The starting design is an 84-residue helical minibinder set against large ribosomal subunit protein uL23 from unclassified Candidatus Gracilibacteria. All structures and outcomes here are computed rather than measured, so read every effect on binding as a prediction.

Target sequence: MRLFRILKKPITTEKTANLSLVKNAYVFEVSDDATKIDIKKAIKEIYGVEVDSVNVLHTREKFKYGRKKGMQLRKRSSKKAYVTLKDAKATLDFTITK

Starting binder: SPEEEIEYILYEISDIAERLIEKVEGSDPEAAREVREAVRLAENGNPDAALEIILEIEDRTSDEEVRDLAIKIIILLIDLIMVQ

Predicted starting complex, target first:
Amino acid sequence: MRLFRILKKPITTEKTANLSLVKNAYVFEVSDDATKIDIKKAIKEIYGVEVDSVNVLHTREKFKYGRKKGMQLRKRSSKKAYVTLKDAKATLDFTITK
Amino acid sequence: SPEEEIEYILYEISDIAERLIEKVEGSDPEAAREVREAVRLAENGNPDAALEIILEIEDRTSDEEVRDLAIKIIILLIDLIMVQ
């Protein structure tokens, strides 16, 4: 299994940085076919940390009906994962790329 | 457009929040009130304040269905923050 295929990108901003400090939790965009097990494995292999839990939200493609010329792609499908770490002191280093 | 994306995200938050409220209002009416407040805050352009409320609910609940619904709202609130 290709680990970079599973984790697409972290979802981080200065506004959400406190989430990782207070809750030891992170949000990632992940592959649509990724399972919770795939995500745990990918994080362990890429970042070297143990995952406590993964919760996913999968949004389907959305089309806006334009009433005149039919459907227009409004939002692509995406899958996001809310990931908590077992070690409260562990952090993810997003500068790691492989 | 960003305005249409915001409307969509708010609709999804409201939909999931209704399910969360239905789950808790009989056993934890304070949580139901807090979820309603979080929705109001998000709709009024205060998604950071809404996020803090839902994070506290997620942290304190022992009900896995409540936790799952709360986490879905958390993800959507982060999307809302990023789009604004």

The binder's helix 4 supplies most of the nonpolar contact. Its Ile71, Lys72, Ile74, Ile75 and Leu76 lie across the target's strands, around Asn55, Leu57, Lys80 and Tyr82, while its Asp79 forms a salt bridge with Lys80. Farther along, binder Ile78, Ile81 and Met82 meet the target between Ile11 and Thr16.

On helix 3, binder Leu55 touches target Leu19 and Lys23, and binder Glu58 and Asp59 pair with that lysine. On helix 1, binder Glu4 rests against target Arg74, and binder Tyr8 against target Lys62 and Lys75.

Each variant is built from and compared with the reference, meaning the best design so far, which is initially the starting design.

## Variant 1

Y8S, I71L and K72F together score below the reference. The variant cannot be placed reliably on the target, so only the old contacts offer clues. Serine removes the ring that lies against target Lys62 and Lys75, while the other edits reshape side chains facing target Asn55, Tyr82 and Leu57. Any of these could contribute.

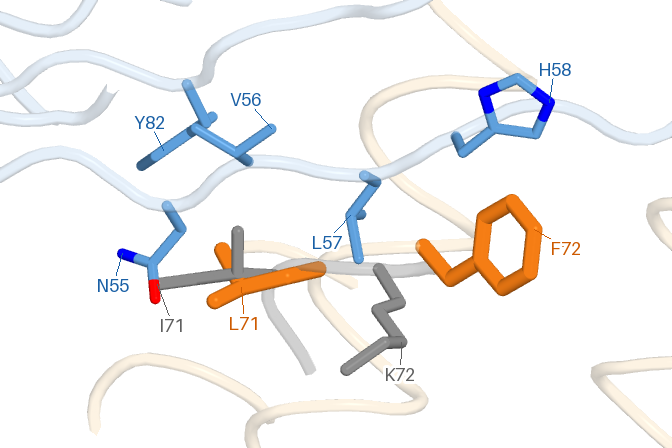
I71L and K72F near target Asn55, Leu57 and Tyr82, with old side chains gray, new ones orange and target residues blue. Throughout, dashed lines are the polar contacts of just the one model drawn; only those that persist from model to model count as bonds in the text.

## Variant 2

The combination D48R, I75Y and L76V is predicted to destabilize the complex greatly, and no dependable pose emerges. Binder Ile75 fits among target Leu57, Lys80 and Tyr82, where a rigid tyrosine ring may be too bulky. Valine also shortens a side chain touching Leu57, and arginine brings positive charge near target Lys15.

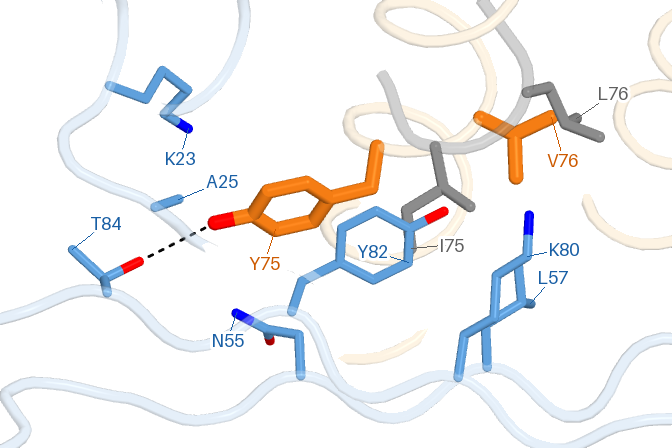
I75Y and L76V with target Leu57, Lys80 and Tyr82.

## Variant 3

With K72I, I75D and I78Q, the design is far inferior by the score, and its placement is uncertain. Polar groups replace the isoleucines that cover target Leu57, Tyr82 and Thr16. Burying an aspartate costs it its surrounding water, which makes I75D a plausible cause, although it is not tested alone.

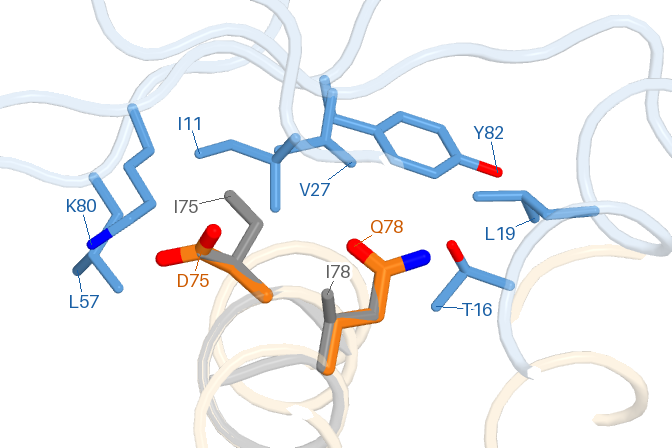
I75D and I78Q, laid onto the reference pose, with target Thr16, Leu57, Lys80 and Tyr82.

## Variant 4

E5Q, K72Y and I75Y score far below the reference, with no trustworthy new contacts to inspect. Binder Glu5 only grazes target Lys75, whereas both tyrosines replace residues resting on target Leu57. Crowding over that strand is a reasonable guess.

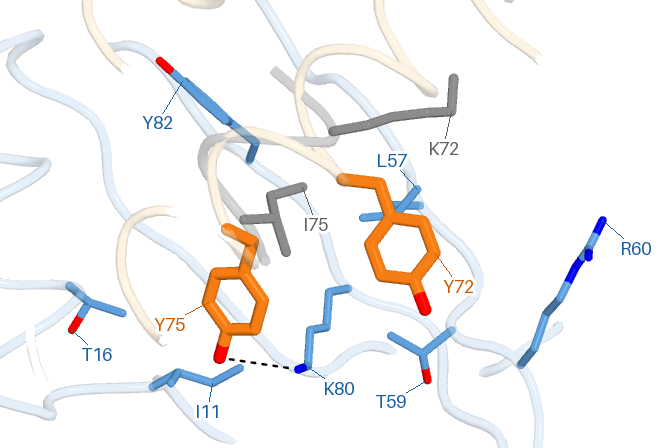
I75Y and K72Y beside target Leu57, Lys80 and Tyr82.

## Variant 5

Making Y8F, P29G and E58K is predicted to destabilize the complex strongly and leaves the pose unresolved. E58K turns a salt-bridge partner of target Lys23 into a like charge, which probably repels it. Binder Pro29 has no lasting target contact, though glycine could loosen helix 2. The effect of removing the hydroxyl from binder Tyr8 cannot be separated from these.

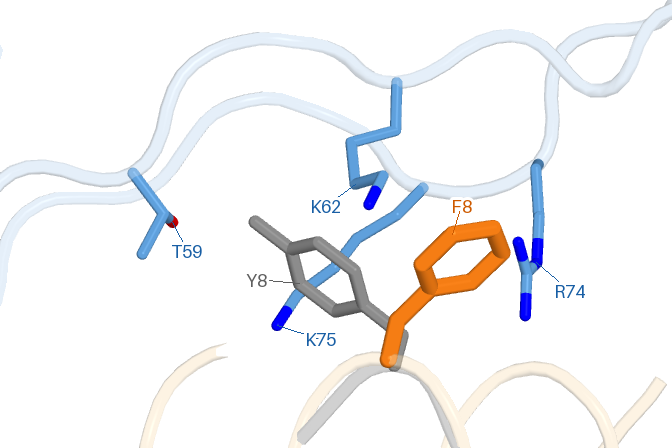
Y8F, overlaid on the reference pose, with target Lys62, Arg74 and Lys75.

## Variant 6

The variant carrying E5I, I71L and I81T is inferior by the score and has no reliable pose. As in variant 1, leucine moves the branch point of a side chain fitted against target Asn55 and Tyr82, so shape may matter there. The other edits remove a negative charge near target Lys75 and some nonpolar surface beside target Lys15.

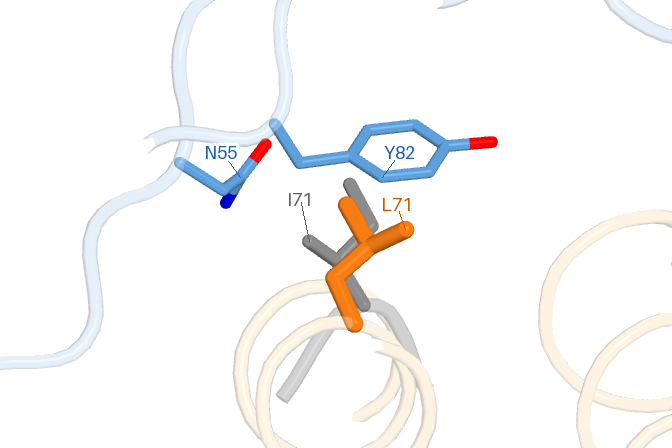
I71L next to target Asn55 and Tyr82.

## Variant 7

K72S, I74R and M82P leave the design scoring far below the reference. Its position is uncertain, but each edit has a plausible cost. Serine offers little to target Leu57, and arginine puts a charge where isoleucine meets target Tyr82. Proline removes the methionine touching target Ile11 and Thr13 and may distort the end of helix 4.

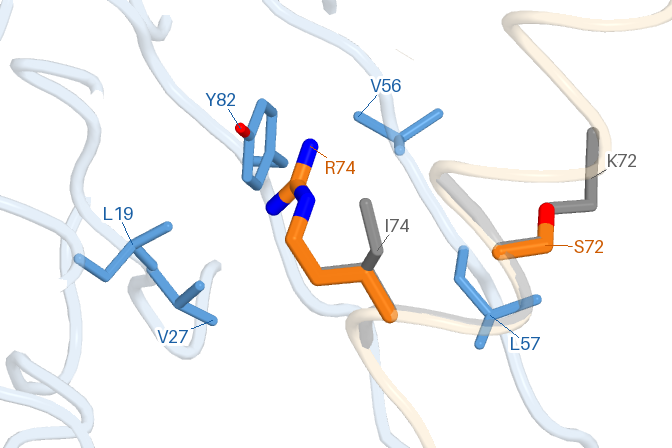
K72S and I74R, placed on the reference pose, with target Leu57 and Tyr82.

## Variant 8

Together, E58V, D68H and I71Y are much inferior by the score, and no convincing arrangement appears. Valine cannot keep the salt bridge to target Lys23, and tyrosine may overfill the space by target Asn55 and Tyr82. Binder Asp68 only brushes Asn55 in the reference, so its contacts say little about the histidine.

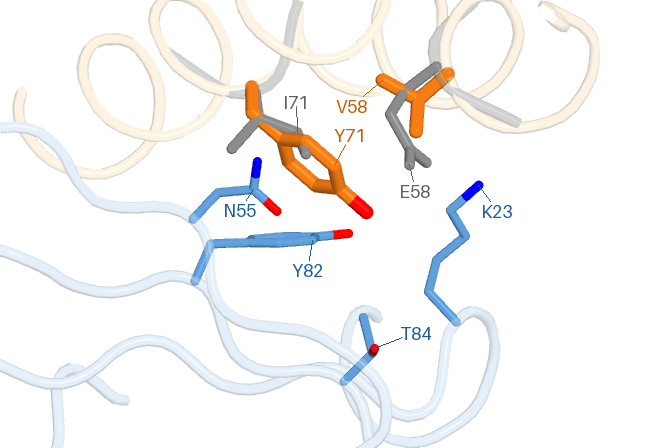
I71Y and E58V, superimposed on the reference pose, with target Lys23, Asn55 and Tyr82.

## Variant 9

E58I, D59E and I75Y are predicted to destabilize the complex severely, again without a credible pose. Both acidic partners of target Lys23 change, with one losing its charge and the other lengthening. I75Y has now fared badly with different sets of companions, which suggests that the ring fits poorly without proving it.

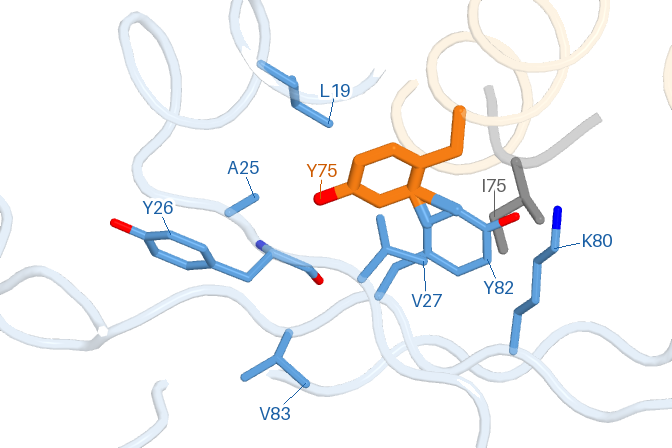
I75Y among target Val27, Lys80 and Tyr82.

## Variant 10

With E7M, I16Y and I75M, the design scores above the reference. Binder Met75 keeps the contacts with target Leu57, Lys80 and Tyr82 and also reaches Val56. Its flexible, unbranched chain may follow this surface better than isoleucine or tyrosine does.

Binder Tyr16 now leans on target Leu57, where Ile16 had no persistent contact, and binder Lys72 gains hydrogen bonds to target Asn55 and the Val56 backbone. Binder position 7 stays out of regular contact. Met75 and Tyr16 are therefore the likelier contributors, and all three edits carry forward into the new reference.

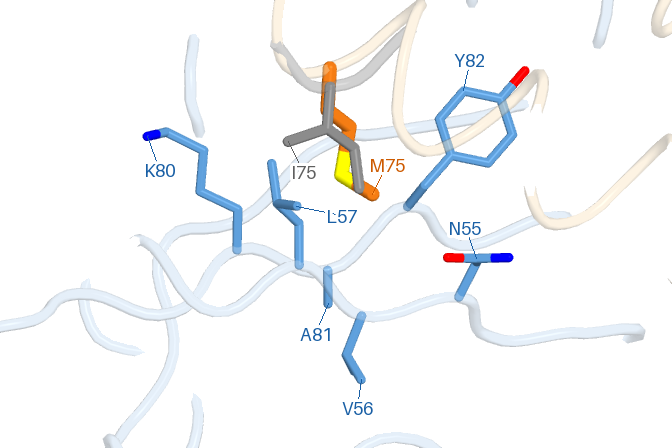
I75M with target Val56, Leu57, Lys80 and Tyr82.

## Variant 11

Y8F, E12D and I81D are predicted to stabilize the complex greatly. In the reference, binder Tyr8 now only skims target Lys62, whereas Phe8 lies against both Lys62 and Arg74, whose long hydrocarbon stems can support a ring. Binder Asp12 forms a salt bridge with Lys62, replacing Glu12's faint contacts with target Thr59 and Arg60.

Binder Asp81 touches target Lys15 less than Ile81 does. Binder Leu55 also loses its packing with target Leu19, as does binder Asp79 with target Lys80, although that salt bridge remains. The gain thus seems to come from helix 1. All three edits are kept, and this becomes the reference.

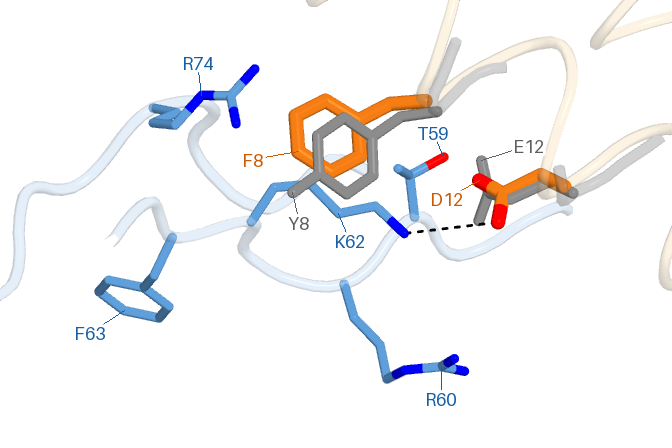
Y8F and E12D with target Thr59, Arg60, Lys62 and Arg74.

## Variant 12

The set E4I, L51V and D79E is inferior by the score. Binder Glu4 forms salt bridges with target Lys64 and Arg74 in the reference, and Ile4 retains only packing against Arg74. Binder Val51 still touches target Lys15, and Glu79 pairs with target Lys75 as well as Lys80.

Elsewhere, binder Phe8 and Leu55 gain packing, but Leu55 loses its backbone hydrogen bond with target Lys23. The lost polar interactions may outweigh the additions.

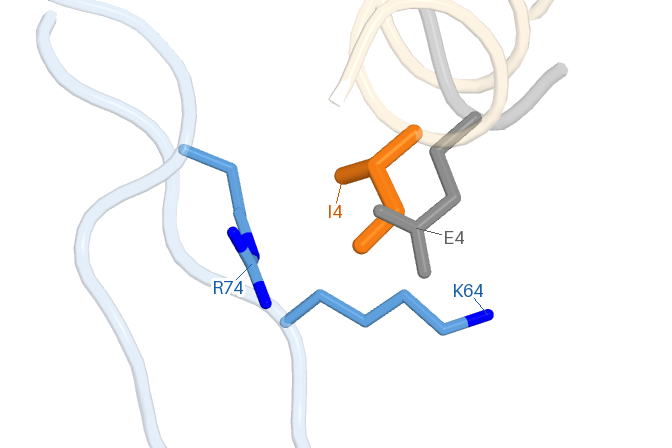
E4I beside target Lys64 and Arg74.

## Variant 13

E4L, F8Y and L55E score below the reference. Binder Leu4 hardly reaches target Arg74, and the salt bridges from that position are gone again. Binder Tyr8 keeps the partners of Phe8, while Glu55 keeps its contacts with target Lys23 and adds Leu19. Binder Asp68 gains a backbone hydrogen bond with target Asn55. Taken with variant 12, this points to losing Glu4 as the likely cost.

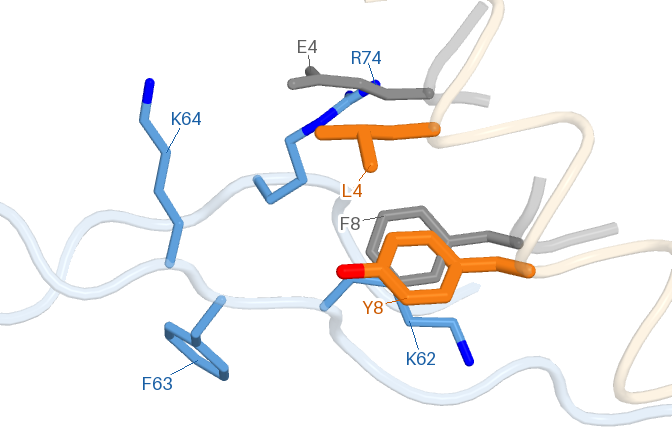
F8Y and E4L with target Lys62, Lys64 and Arg74.

## Variant 14

After E5Y, Y16W and E58Q, the score is about level with the reference, which stays in place. Binder Tyr5 trades a salt bridge with target Lys75 for packing, and Trp16 still covers target Leu57. Binder Gln58 gives up the salt bridge to target Lys23 but stays against it and hydrogen-bonds to target Tyr82.

Binder Asp48 and Leu55 lose some packing, and Asp68's hydrogen bond with target Asn55 switches to a backbone one. These gains and losses may roughly cancel.

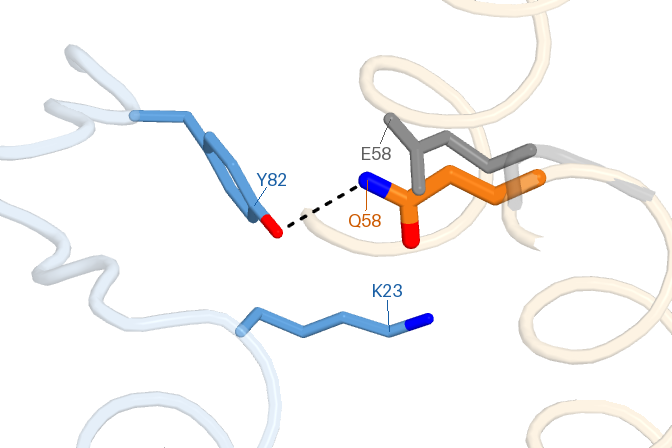
E58Q with target Lys23 and Tyr82.

## Variant 15

Introducing F8W, D48W and L55D is predicted to destabilize the complex sharply. Binder Trp8 keeps target Lys62 but exchanges Arg74 for Phe63. Binder Trp48 touches target Glu14 and Lys15 without the salt bridge that Asp48 makes to Lys15, while binder Asp55 adds a salt bridge to target Lys23. The lost interactions may matter, but the contacts alone do not explain so large a drop.

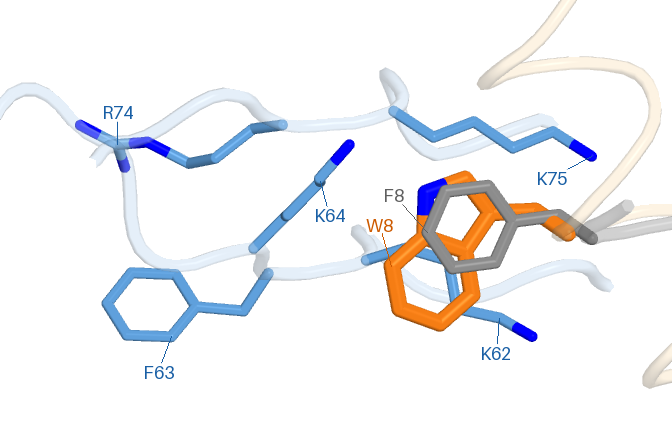
F8W with target Lys62, Phe63 and Arg74.

## Variant 16

F8Q, M75T and D81Q make the design far inferior by the score, and it no longer has a well-defined pose. Glutamine removes the ring lying against target Lys62 and Arg74. Threonine is probably too short and polar to replace methionine across target Val56, Leu57, Lys80 and Tyr82. D81Q also removes a charge near target Lys15.

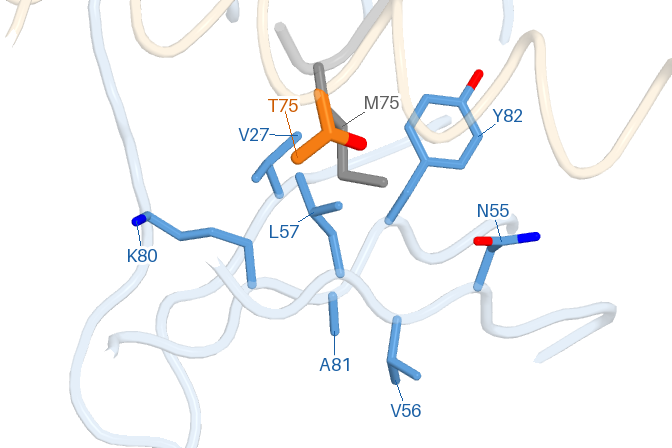
M75T facing target Val56, Leu57, Lys80 and Tyr82.

## Variant 17

A design with E5D, F8W and I71F scores far below the reference and cannot be positioned with confidence. Aspartate shortens the side chain that pairs with target Lys75. The other edits add bulk, echoing variants 15 and 8, so the surfaces at target Lys62 and Arg74, and at Asn55 and Tyr82, may have limited room.

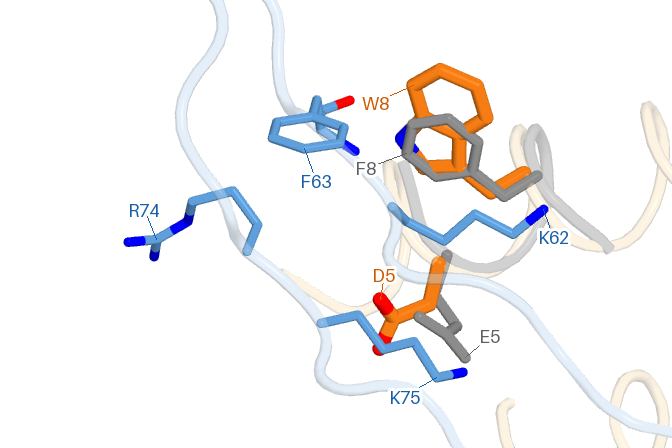
F8W and E5D near target Lys62, Arg74 and Lys75.

## What the predictions favor

The best design is variant 11, which scores far above the start and carries E7M, Y8F, E12D, I16Y, I75M and I81D.

Final binder: SPEEEIMFILYDISDYAERLIEKVEGSDPEAAREVREAVRLAENGNPDAALEIILEIEDRTSDEEVRDLAIKIIMLLIDLDMVQ

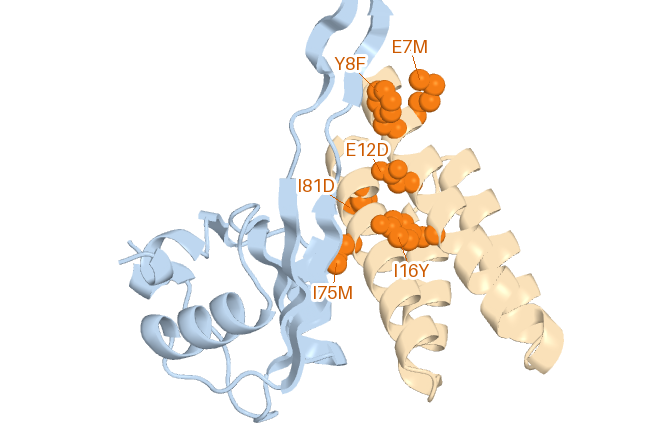
The whole final complex, with the target pale blue, the binder pale orange and side chains that differ from the start shown as orange spheres.

The predictions favor a fitted nonpolar center flanked by acidic residues, although every preference is inferred from edits made in groups. In the center, binder Ile71, Met75, Leu76 and Tyr16 cover the target's strands around Leu57 and Tyr82, with binder Asp68 and Lys72 hydrogen-bonding to target Asn55 and Val56. Position 75 appears to suit a flexible hydrophobic chain and position 71 isoleucine, while position 16 accepts tyrosine or tryptophan. Binder Ile78 and Met82 extend the packing to target Thr13, Thr16 and Leu19.

On helix 1, the favored arrangement is Phe8 against target Lys62 and Arg74, with binder Glu4, Glu5 and Asp12 pairing with the surrounding basic residues. Binder Asp48 likewise pairs with target Lys15, binder Glu58 and Asp59 with target Lys23, and binder Asp79 with target Lys80. The charge at position 4 looks worth keeping, whereas those at 5 and 58 appear replaceable when the new residues make contacts of their own.

The predictions disfavor designs with tyrosine or short polar residues at binder position 75, aromatic rings at 71, tryptophan or nonaromatic polar residues at 8, hydrophobic residues at 4, and lysine or branched hydrophobic residues at 58.